# Editing a nanobody against a halobacterial DUF4352 protein

The target is a DUF4352 domain-containing protein from Halobacteria.

Target sequence: MKRRTVLGMAATVCGTVAAGCLGSTVAGDVVRNETPLELSHDYEIQGTPSGTRVVVDVTAKNGGESPITPDGRVPQLSCAFLNESEETLHQSGVQPVEPIDVSETASFEFSLGTRVDEVTRYELGVDWIDA

Starting nanobody, numbered sequentially along the chain: QVQLQESGGGLVQAGGSLRLSCAASGRTSRIQDMGWFRQAPGKEREFVATIRVVGGKTYYTDSVKGRFTISRDNAKNTVYLQMNSLKPDDTAVYYCAASPNLLTDDFSPEEYFYWGQGTQVTVSS

Here is the predicted structure of the unmutated complex.
Amino acid sequence: MKRRTVLGMAATVCGTVAAGCLGSTVAGDVVRNETPLELSHDYEIQGTPSGTRVVVDVTAKNGGESPITPDGRVPQLSCAFLNESEETLHQSGVQPVEPIDVSETASFEFSLGTRVDEVTRYELGVDWIDA
Amino acid sequence: QVQLQESGGGLVQAGGSLRLSCAASGRTSRIQDMGWFRQAPGKEREFVATIRVVGGKTYYTDSVKGRFTISRDNAKNTVYLQMNSLKPDDTAVYYCAASPNLLTDDFSPEEYFYWGQGTQVTVSS
């Protein structure tokens, strides 16, 4: 199973497995972000005791001019997993649990442990919310 | 990754109290919710209680409401389960679990990605 950086669509085209083409493709996009966070993301399929999970790892860098704290108005990152018909299979959220100082990063993960074989894409969003 | 270590299990008489602890280590900034499950012999693992890391909102299964209290030490990444008025039916292996995602009303085991090894609680009559 391979983790890779997604540039709007995750596609693996491989003439041999030795070149790192090892699995199905899941496209990923940031579809909404009005915060100063700068996202990078990739996915992998992981084995678990109960089966498999698709896991999206997100790194968020504070590209703004002030620290983001986990109190008051905070960013909430969301991830929707979708099937081939663009139906949402699952959606979940995460919030910073520690401050993210200017130019610092925080990491988050989103996972789905059911209907994994139906997942063809994920969509990330970031919203301001009251903590 | 995230590692969870339970402690505080043991043998206690009915009506007694016990406090479980769960210390989280590793990439703990990814944890959004922490909770407890339990599994009695021959039964499926069942949800007991969970607490949200930010803000401390708690949820309990009905059978433990009023008897069990979940709490968190924000500075130590440690969650506690205070168990009062224990009954023989509370006998189980208790597991600490953590979710990398915010949970609202679905506290099934597949929503918790990280698991401890479990600690035995035995309540004798």
């Amino acid at each position: 199973m391979k983790r890779r950086t997604v540039l709007g669509m995750a596609a693996t085209v491989c003439g041999t497995v030795a070149a790192g083409c090892l699995g199905s493709t899941v496209a990923g996009d940031v579809v909404r972000n009005e915060t100063p966070l700068e996202l990078s993301h990739d996915y992998e399929i992981q084995g678990t005791p109960s089966g498999t999970r698709v896991v999206v790892d997100v790194t968020a860098k504070n590209g703004g001019e002030s620290p983001i704290t986990p109190d008051g108005r905070v960013p909430q990152l969301s991830c929707a997993f979708l099937n081939e018909s663009e139906e949402t299979l699952h959606q979940s959220g995460v919030q910073p649990v520690e401050p993210i100082d200017v130019s610092e990063t925080a990491s988050f993960e989103f996972s789905l442990g059911t209907r994994v074989d139906e997942v063809t894409r994920y969509e990330l969003g970031v919203d301001w919310i009251d903590a | 990754q995230v590692q969870l270590q339970e402690s505080g299990g043991g043998l206690v008489q009915a009506g007694g109290s016990l406090r479980l602890s769960c210390a989280a280590s590793g990439r703990t900034s990814r944890i959004q919710d922490m909770g407890w499950f339990r599994q009695a012999p021959g039964k499926e693992r069942e949800f007991v209680a969970t607490i949200r890391v930010v803000g401390g909102k708690t949820y309990y299964t009905d059978s433990v409401k009023g008897r069990f209290t979940i709490s968190r030490d924000n500075a130590k990444n440690t969650v506690y389960l205070q168990m009062n008025s224990l009954k023989p039916d509370d006998t189980a292996v208790y597991y600490c679990a953590a979710s990398p995602n915010l949970l609202t009303d679905d506290f099934s085991p597949e929503e918790y990605f990280y698991w401890g090894q479990g600690t035995q609680v035995t309540v004798s009559s």

Nothing here is measured in a lab: the structures are predicted, and each outcome rests on how a model scores the interface.

## Round 1: Leu102Trp

The binder's Leu102, in CDR3, rests against target Gln76, Gly93, Val94 and Gln95 and shares a backbone hydrogen bond with Gly93. Leu102Trp gives a large predicted loss against the starting design, which remains the baseline. The model finds no reliable placement for the variant, perhaps because the bulky indole does not fit with the loop as it stands.

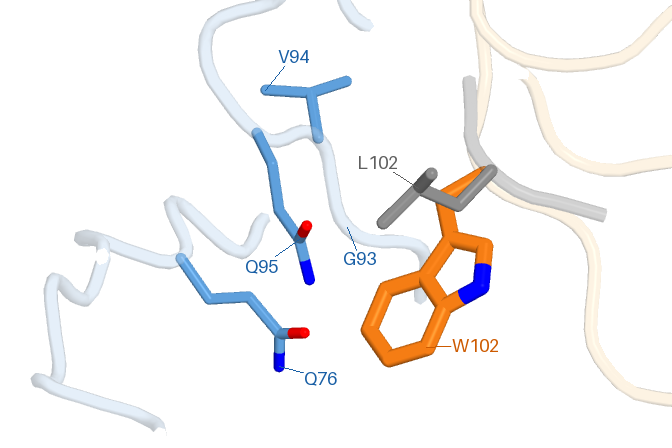
Leu102Trp beside target Gln76, Gly93, Val94 and Gln95, with the old side chain gray, the new one orange and target residues blue. Each close-up shows one of several predicted models, with close polar atoms joined by dashes; only those that persist from model to model count as bonds in the text.

## Round 2: Leu102Trp/Leu103Thr

The same edit is paired with one at the binder's Leu103, which has no stable target contact. The pair scores above the baseline and replaces it.

Trp102 lies against target Gln76 and Gly93, keeping the backbone bond to Gly93 and adding a second hydrogen bond there. Thr103 bonds to the backbone of target Gln91, while binder Arg30 loses target Asp57 and Ser107. Since tryptophan alone fares badly, its fit probably depends on its neighbor, and the smaller threonine may let the loop settle along the target strand.

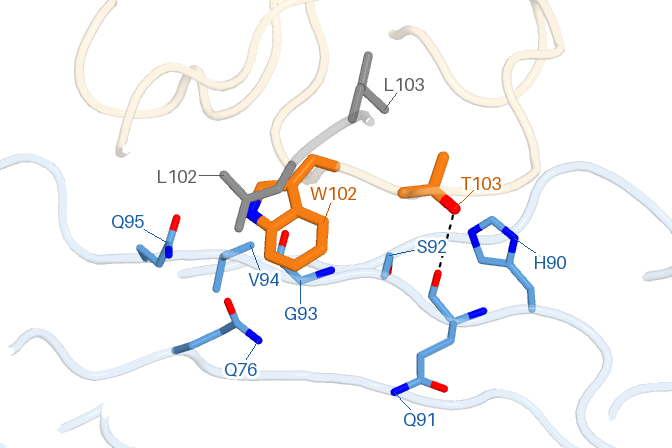
Leu102Trp/Leu103Thr with target Gln76 and His90 through Gln95.

## Round 3: Phe113Tyr

In CDR3, the binder's Phe113 contacts target Arg53, Glu109 and Ser111. Phe113Tyr scores level with the baseline and is not kept. Tyrosine retains those contacts and hydrogen-bonds to Glu109 and Ser111, but such bonds may only replace ones to water.

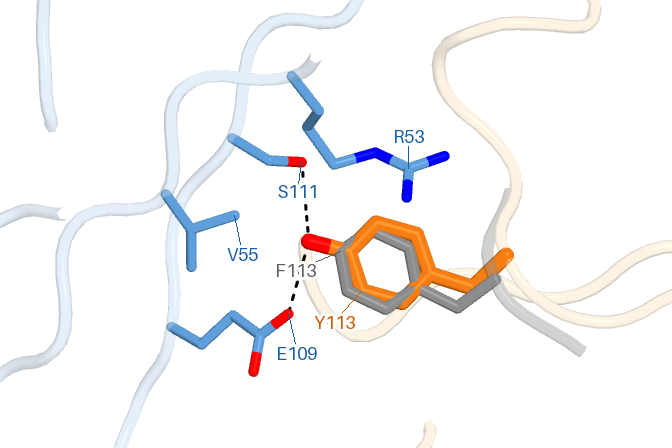
Phe113Tyr near target Arg53, Glu109 and Ser111.

## Round 4: Arg30Tyr/Asn101Pro

The binder's Arg30, in CDR1, forms a salt bridge with target Glu109. Its Asn101, in CDR3, touches target Ser92 and Phe110 and hydrogen-bonds to Ser111 and the Glu109 backbone. The variant is predicted to bind far worse and is dropped. No dependable complex emerges. Proline cannot donate hydrogen bonds and constrains the loop, making it the likelier cause, though neither edit is tested alone.

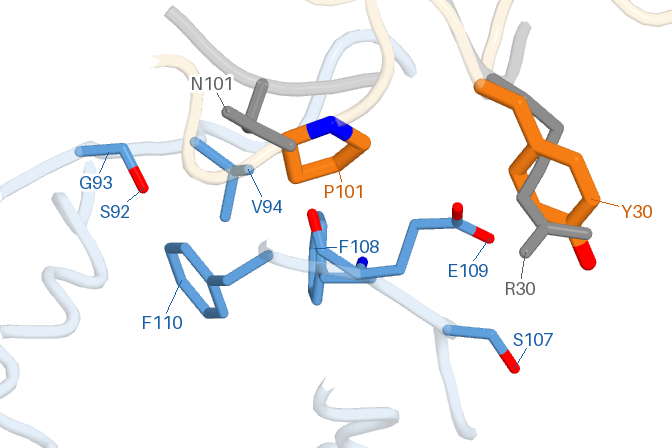
Arg30Tyr/Asn101Pro laid onto the baseline's pose, near target Ser92, Ser107, Glu109 and Phe110.

## Round 5: Asn101Gly/Glu111Arg

Asn101 is edited along with the binder's Glu111, a CDR3 residue that touches target His90 and Leu112 and bonds to the Gly113 backbone. The result is a predicted loss, so the baseline stands. Gly101 only grazes the target, and Arg111 rests on target Ser111 instead. Losing the asparagine's hydrogen bonds, reversing the charge, or both could be responsible.

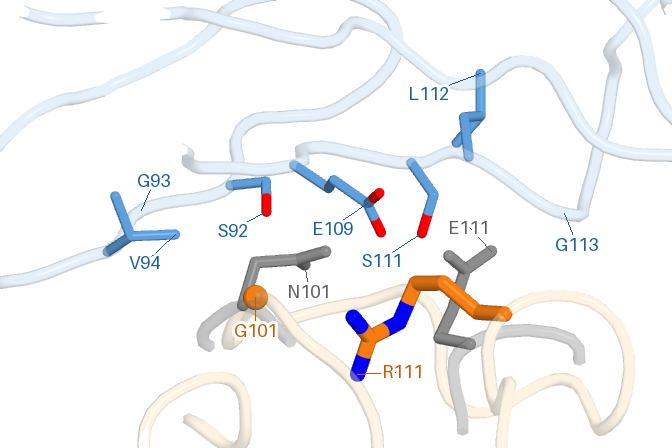
Asn101Gly/Glu111Arg near target Ser92, Glu109, Ser111 and Leu112.

## Round 6: Arg30Ile/Thr103Ile

These edits replace the binder's Arg30, salt-bridged to target Glu109, and Thr103, bonded to the target's Gln91 backbone. The score is essentially unchanged, and neither is kept. Ile30 lies against target Ser107 and Glu109, while Ile103 makes no lasting contact. Both polar links seem dispensable. Isoleucine, like threonine, branches at the beta carbon, so shape at 103 may help accommodate Trp102.

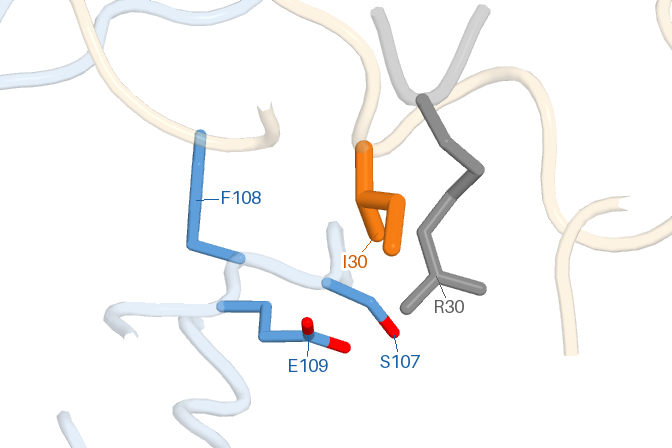
Arg30Ile beside target Ser107, Phe108 and Glu109.

## Round 7: Asp106Asn

The binder's Asp106, in CDR3, leans on target His90. Asp106Asn ties with the baseline and is set aside. Asparagine keeps the contact and adds a hydrogen bond to His90, suggesting that a negative charge is not needed here.

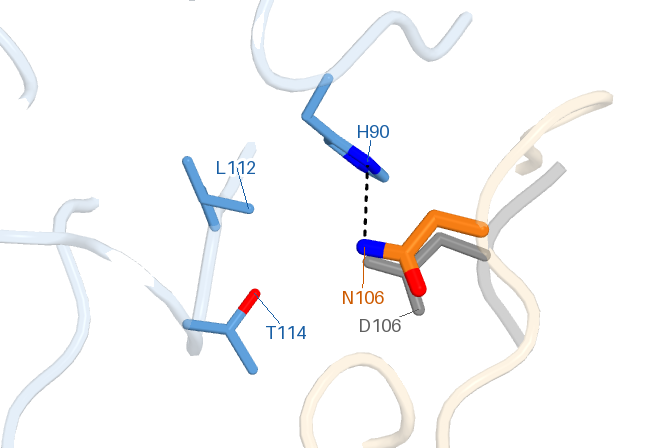
Asp106Asn near target His90, Leu112 and Thr114.

## Round 8: Asn101Gln/Thr104Asp

The binder's Asn101 sits between target Ser92 and the Glu109–Ser111 stretch, while Thr104, also in CDR3, has no steady contact. This pair is superior by the score and becomes the baseline.

Gln101 hydrogen-bonds to target Ser92 and the Ser111 backbone and lies against Phe110. Binder Thr103 trades target Gln91 for Ser92, and binder Glu111 gains a hydrogen bond to target His90. The longer amide may bridge the two strands better. Asp104 stays off the target, but an indirect contribution cannot be excluded.

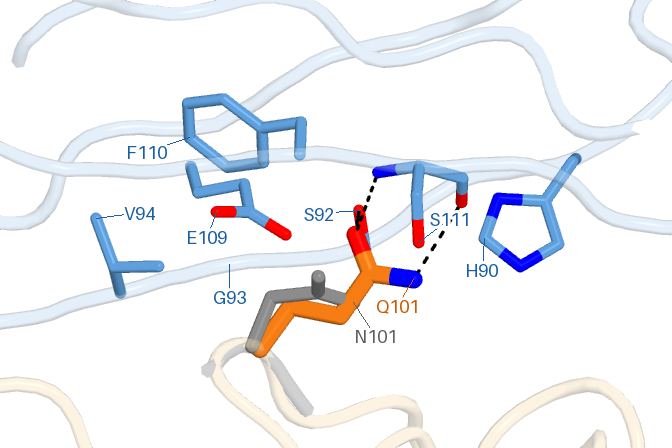
Asn101Gln among target Ser92, Glu109, Phe110 and Ser111.

## Round 9: Ser29Asp/Glu110Asp

The binder's Ser29, in CDR1, brushes target Val97 and Glu98, and its Glu110, in CDR3, brushes target Arg53 and Thr114. The predicted effect is neutral, leaving the baseline in place. Asp29 skims Val97 and Asp110 rests on Thr114, contacts probably too peripheral to matter much.

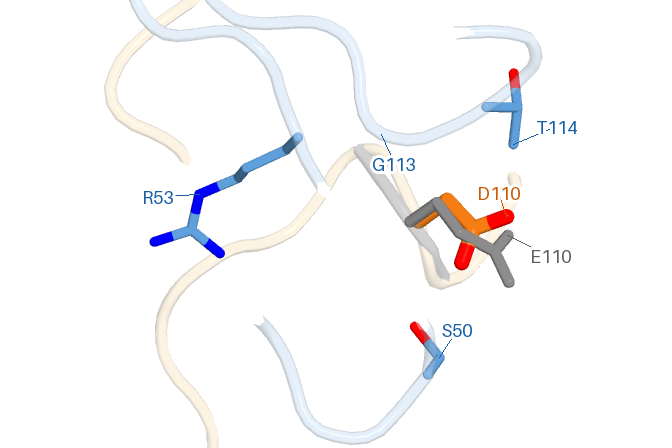
Glu110Asp near target Arg53, Gly113 and Thr114.

## Round 10: Arg30Lys/Val54Tyr

The binder's Arg30 pairs with target Glu109, and Val54, in CDR2, sits against target Gln95 and Val97. The variant scores below the baseline and is discarded. Lys30 holds no contact, while Tyr54 leaves Val97 and touches target Val74, Gln95, Ile129 and Ala131. Round 6 loses the same salt bridge without cost, so the bulkier tyrosine is the stronger suspect.

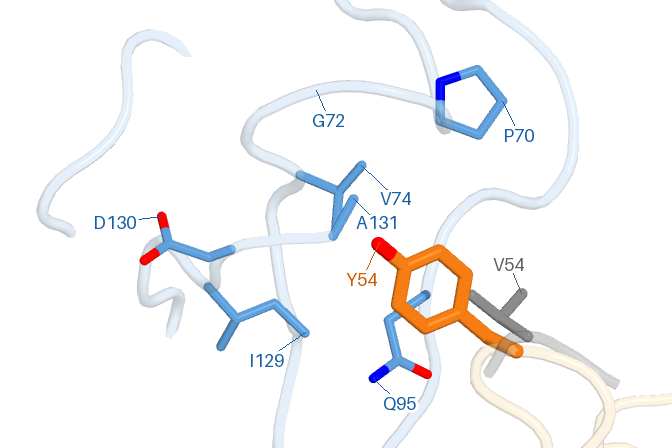
Val54Tyr near target Val74, Gln95, Ile129 and Ala131.

## Round 11: Phe113Val

In the current baseline, the binder's Phe113 touches only target Arg53. Phe113Val brings a predicted gain and is carried forward. Val113 has no persistent target contact, so contacts do not explain the result. With tyrosine no better than phenylalanine earlier, a ring here may slightly hinder the way CDR3 sits.

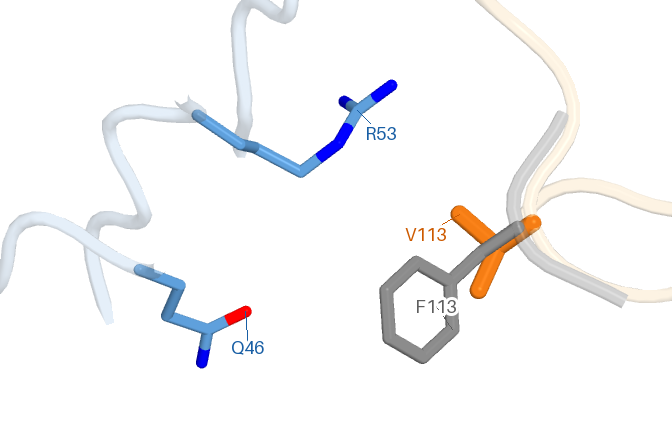
Phe113Val near target Gln46 and Arg53.

## Round 12: Trp102Leu/Thr103Asn

The binder's Trp102 contacts target Gln76 and bonds twice to Gly93, while Thr103 touches target Ser92. The variant is inferior by the score and is not kept. Leu102 retains the backbone pairing and touches target Val94 and Gln95, but lacks Gln76 and the second bond. Asn103 has no stable partner. This fits the idea that Trp102 and Thr103 work together.

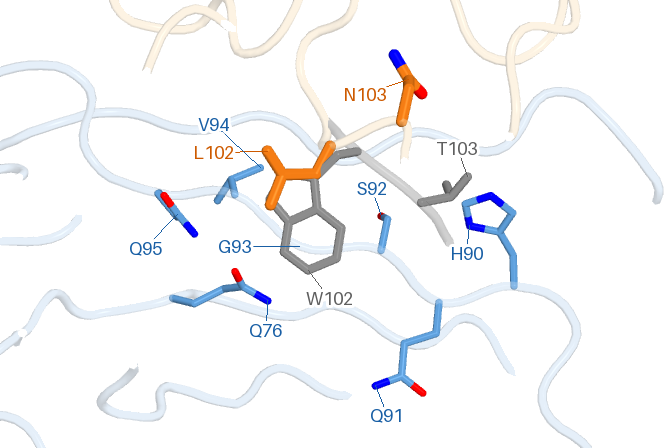
Trp102Leu/Thr103Asn with target Gln76 and His90 through Gln95.

## Round 13: Arg30Phe/Pro100Tyr

The binder's Arg30 now only grazes target Ser107, and Pro100, in CDR3, rests on target Glu109. The pair is predicted to bind worse, and the baseline holds. Phe30 settles on Ser107, and Tyr100 keeps Glu109 while adding a hydrogen bond to target Ser111. The added contacts do not explain a loss; proline's rigidity may help shape the loop.

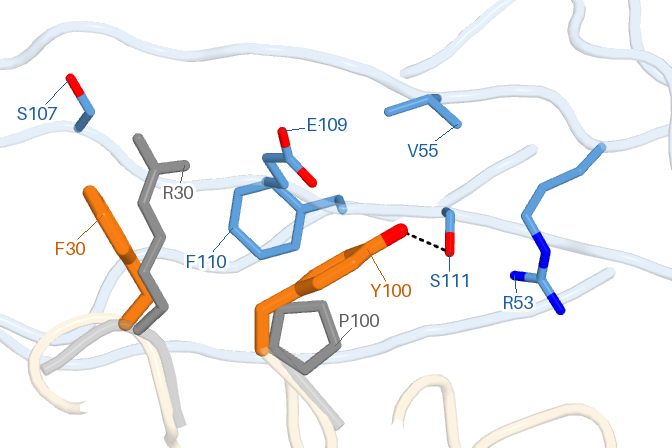
Arg30Phe/Pro100Tyr near target Ser107, Glu109 and Ser111.

## Round 14: Asp106His/Glu111Thr

Both binder residues face target His90, Asp106 touching it lightly and Glu111 hydrogen-bonding to it. The variant scores far below the baseline and is dropped. Neither new side chain holds on to the target. Threonine is probably too short to replace glutamate's bond, though the pair also removes two negative charges and His106 may share the blame.

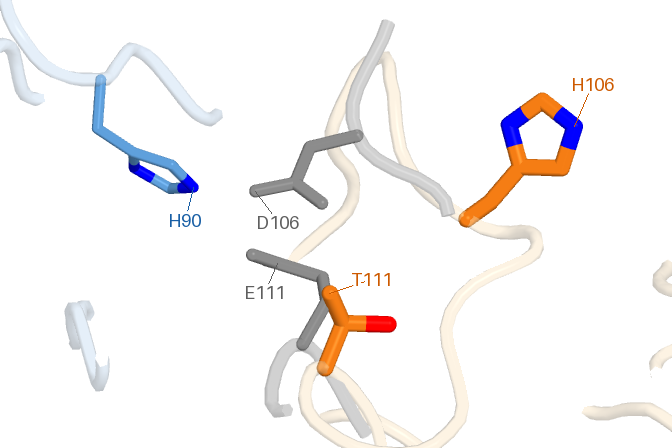
Asp106His/Glu111Thr beside target His90.

## Round 15: Ser29Asp/Arg30Lys

In CDR1, the binder's Ser29 touches target Glu98 and Arg30 grazes target Ser107. No clear change is predicted, so the baseline stays. Asp29 brushes target Val97 and Glu98, and Lys30 brushes target Ser107 and Phe108. Lysine's apparent harmlessness adds to the suspicion of Tyr54 in round 10.

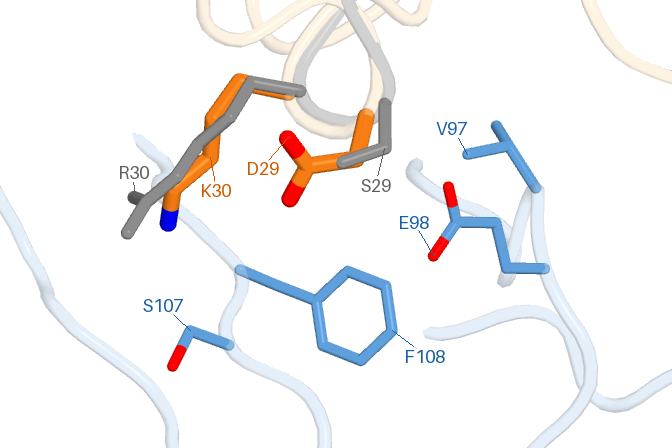
Ser29Asp/Arg30Lys near target Val97, Glu98, Ser107 and Phe108.

## Round 16: Ser29Tyr

The binder's Ser29, against target Glu98, is edited alone. The variant scores about even with the baseline and is not adopted. Tyr29 only skims target Val97 and Glu98, so this position likely has room to spare and little to grip.

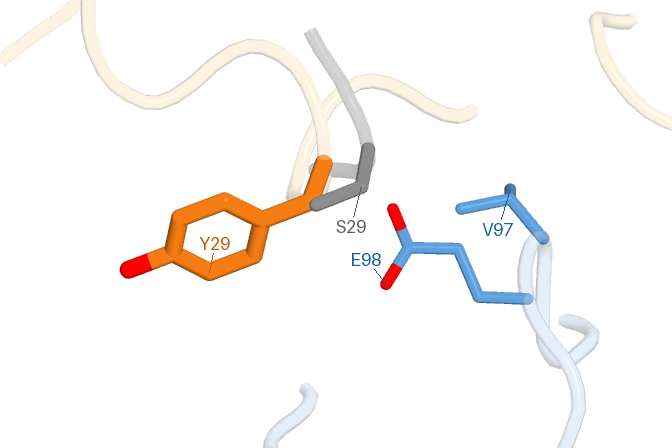
Ser29Tyr beside target Val97 and Glu98.

## Round 17: Gln101Asn/Trp102Arg

The binder's Gln101 links target Ser92, Phe110 and the Ser111 backbone, while Trp102 lies on target Gln76 and Gly93. The outcome is a large predicted loss, and the baseline is retained.

Asn101 gives up the Ser92 hydrogen bond and the Phe110 contact and bonds to the target's Glu109 backbone. Arg102 keeps the Gly93 backbone pairing and bonds to target Gln95, but misses Gln76. Earlier baselines tolerate Asn101, so a flexible, charged arginine in place of the flat indole may account for much of the loss.

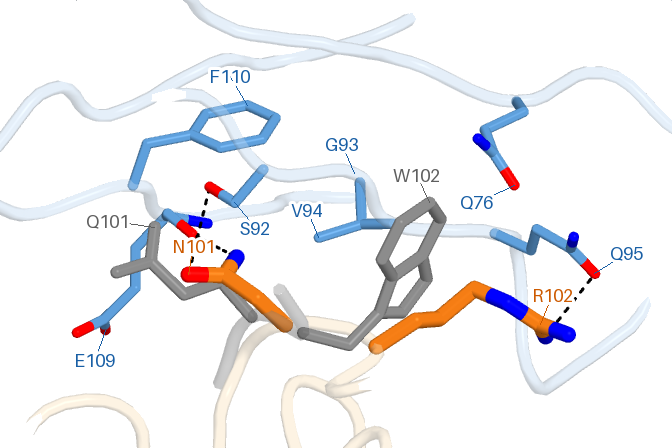
Gln101Asn/Trp102Arg near target Gln76, Ser92, Gly93, Gln95 and Phe110.

## The best design and what the target favors

The best design carries Asn101Gln/Leu102Trp/Leu103Thr/Thr104Asp/Phe113Val. It scores far above the start, and its predicted interface is confident.

Final sequence: QVQLQESGGGLVQAGGSLRLSCAASGRTSRIQDMGWFRQAPGKEREFVATIRVVGGKTYYTDSVKGRFTISRDNAKNTVYLQMNSLKPDDTAVYYCAASPQWTDDDFSPEEYVYWGQGTQVTVSS

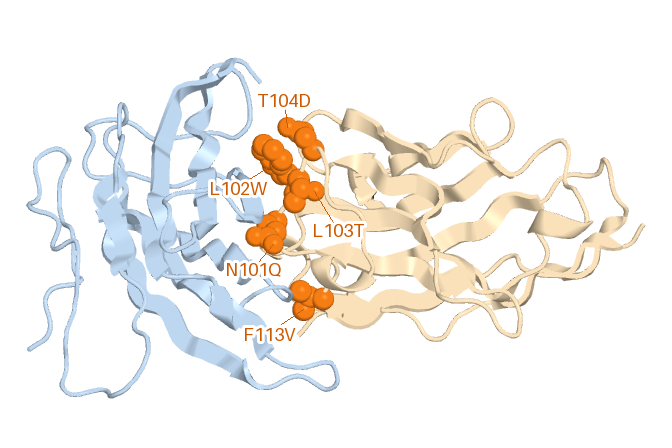
The final complex, target pale blue and binder pale orange, with side chains that differ from the start as orange spheres.

The predictions favor a CDR3 laid along the target's His90–Val94 strand and reaching across to Glu109–Ser111. At its center, they favor a long amide at binder 101 to bridge target Ser92 and Ser111, and tryptophan at 102 against target Gln76 and Gly93. That tryptophan appears to need a beta-branched neighbor at 103, such as threonine. Around this core, they favor keeping binder Pro100 on target Glu109, Glu111 within reach of target His90, and a compact Val54 against target Gln95 and Val97. Binder Gln32, never edited, also holds target Val94 and Gln95. At binder 113, valine is preferred to an aromatic ring, while 29 and 30 look tolerant.

The predictions argue against Trp102 beside Leu103. With less certainty, since these edits come in pairs, they disfavor proline or glycine at binder 101, arginine at 102, tyrosine at 54 or 100, and replacing Glu111. Extra hydrogen bonds at the edge of the interface bring no predicted gain on their own.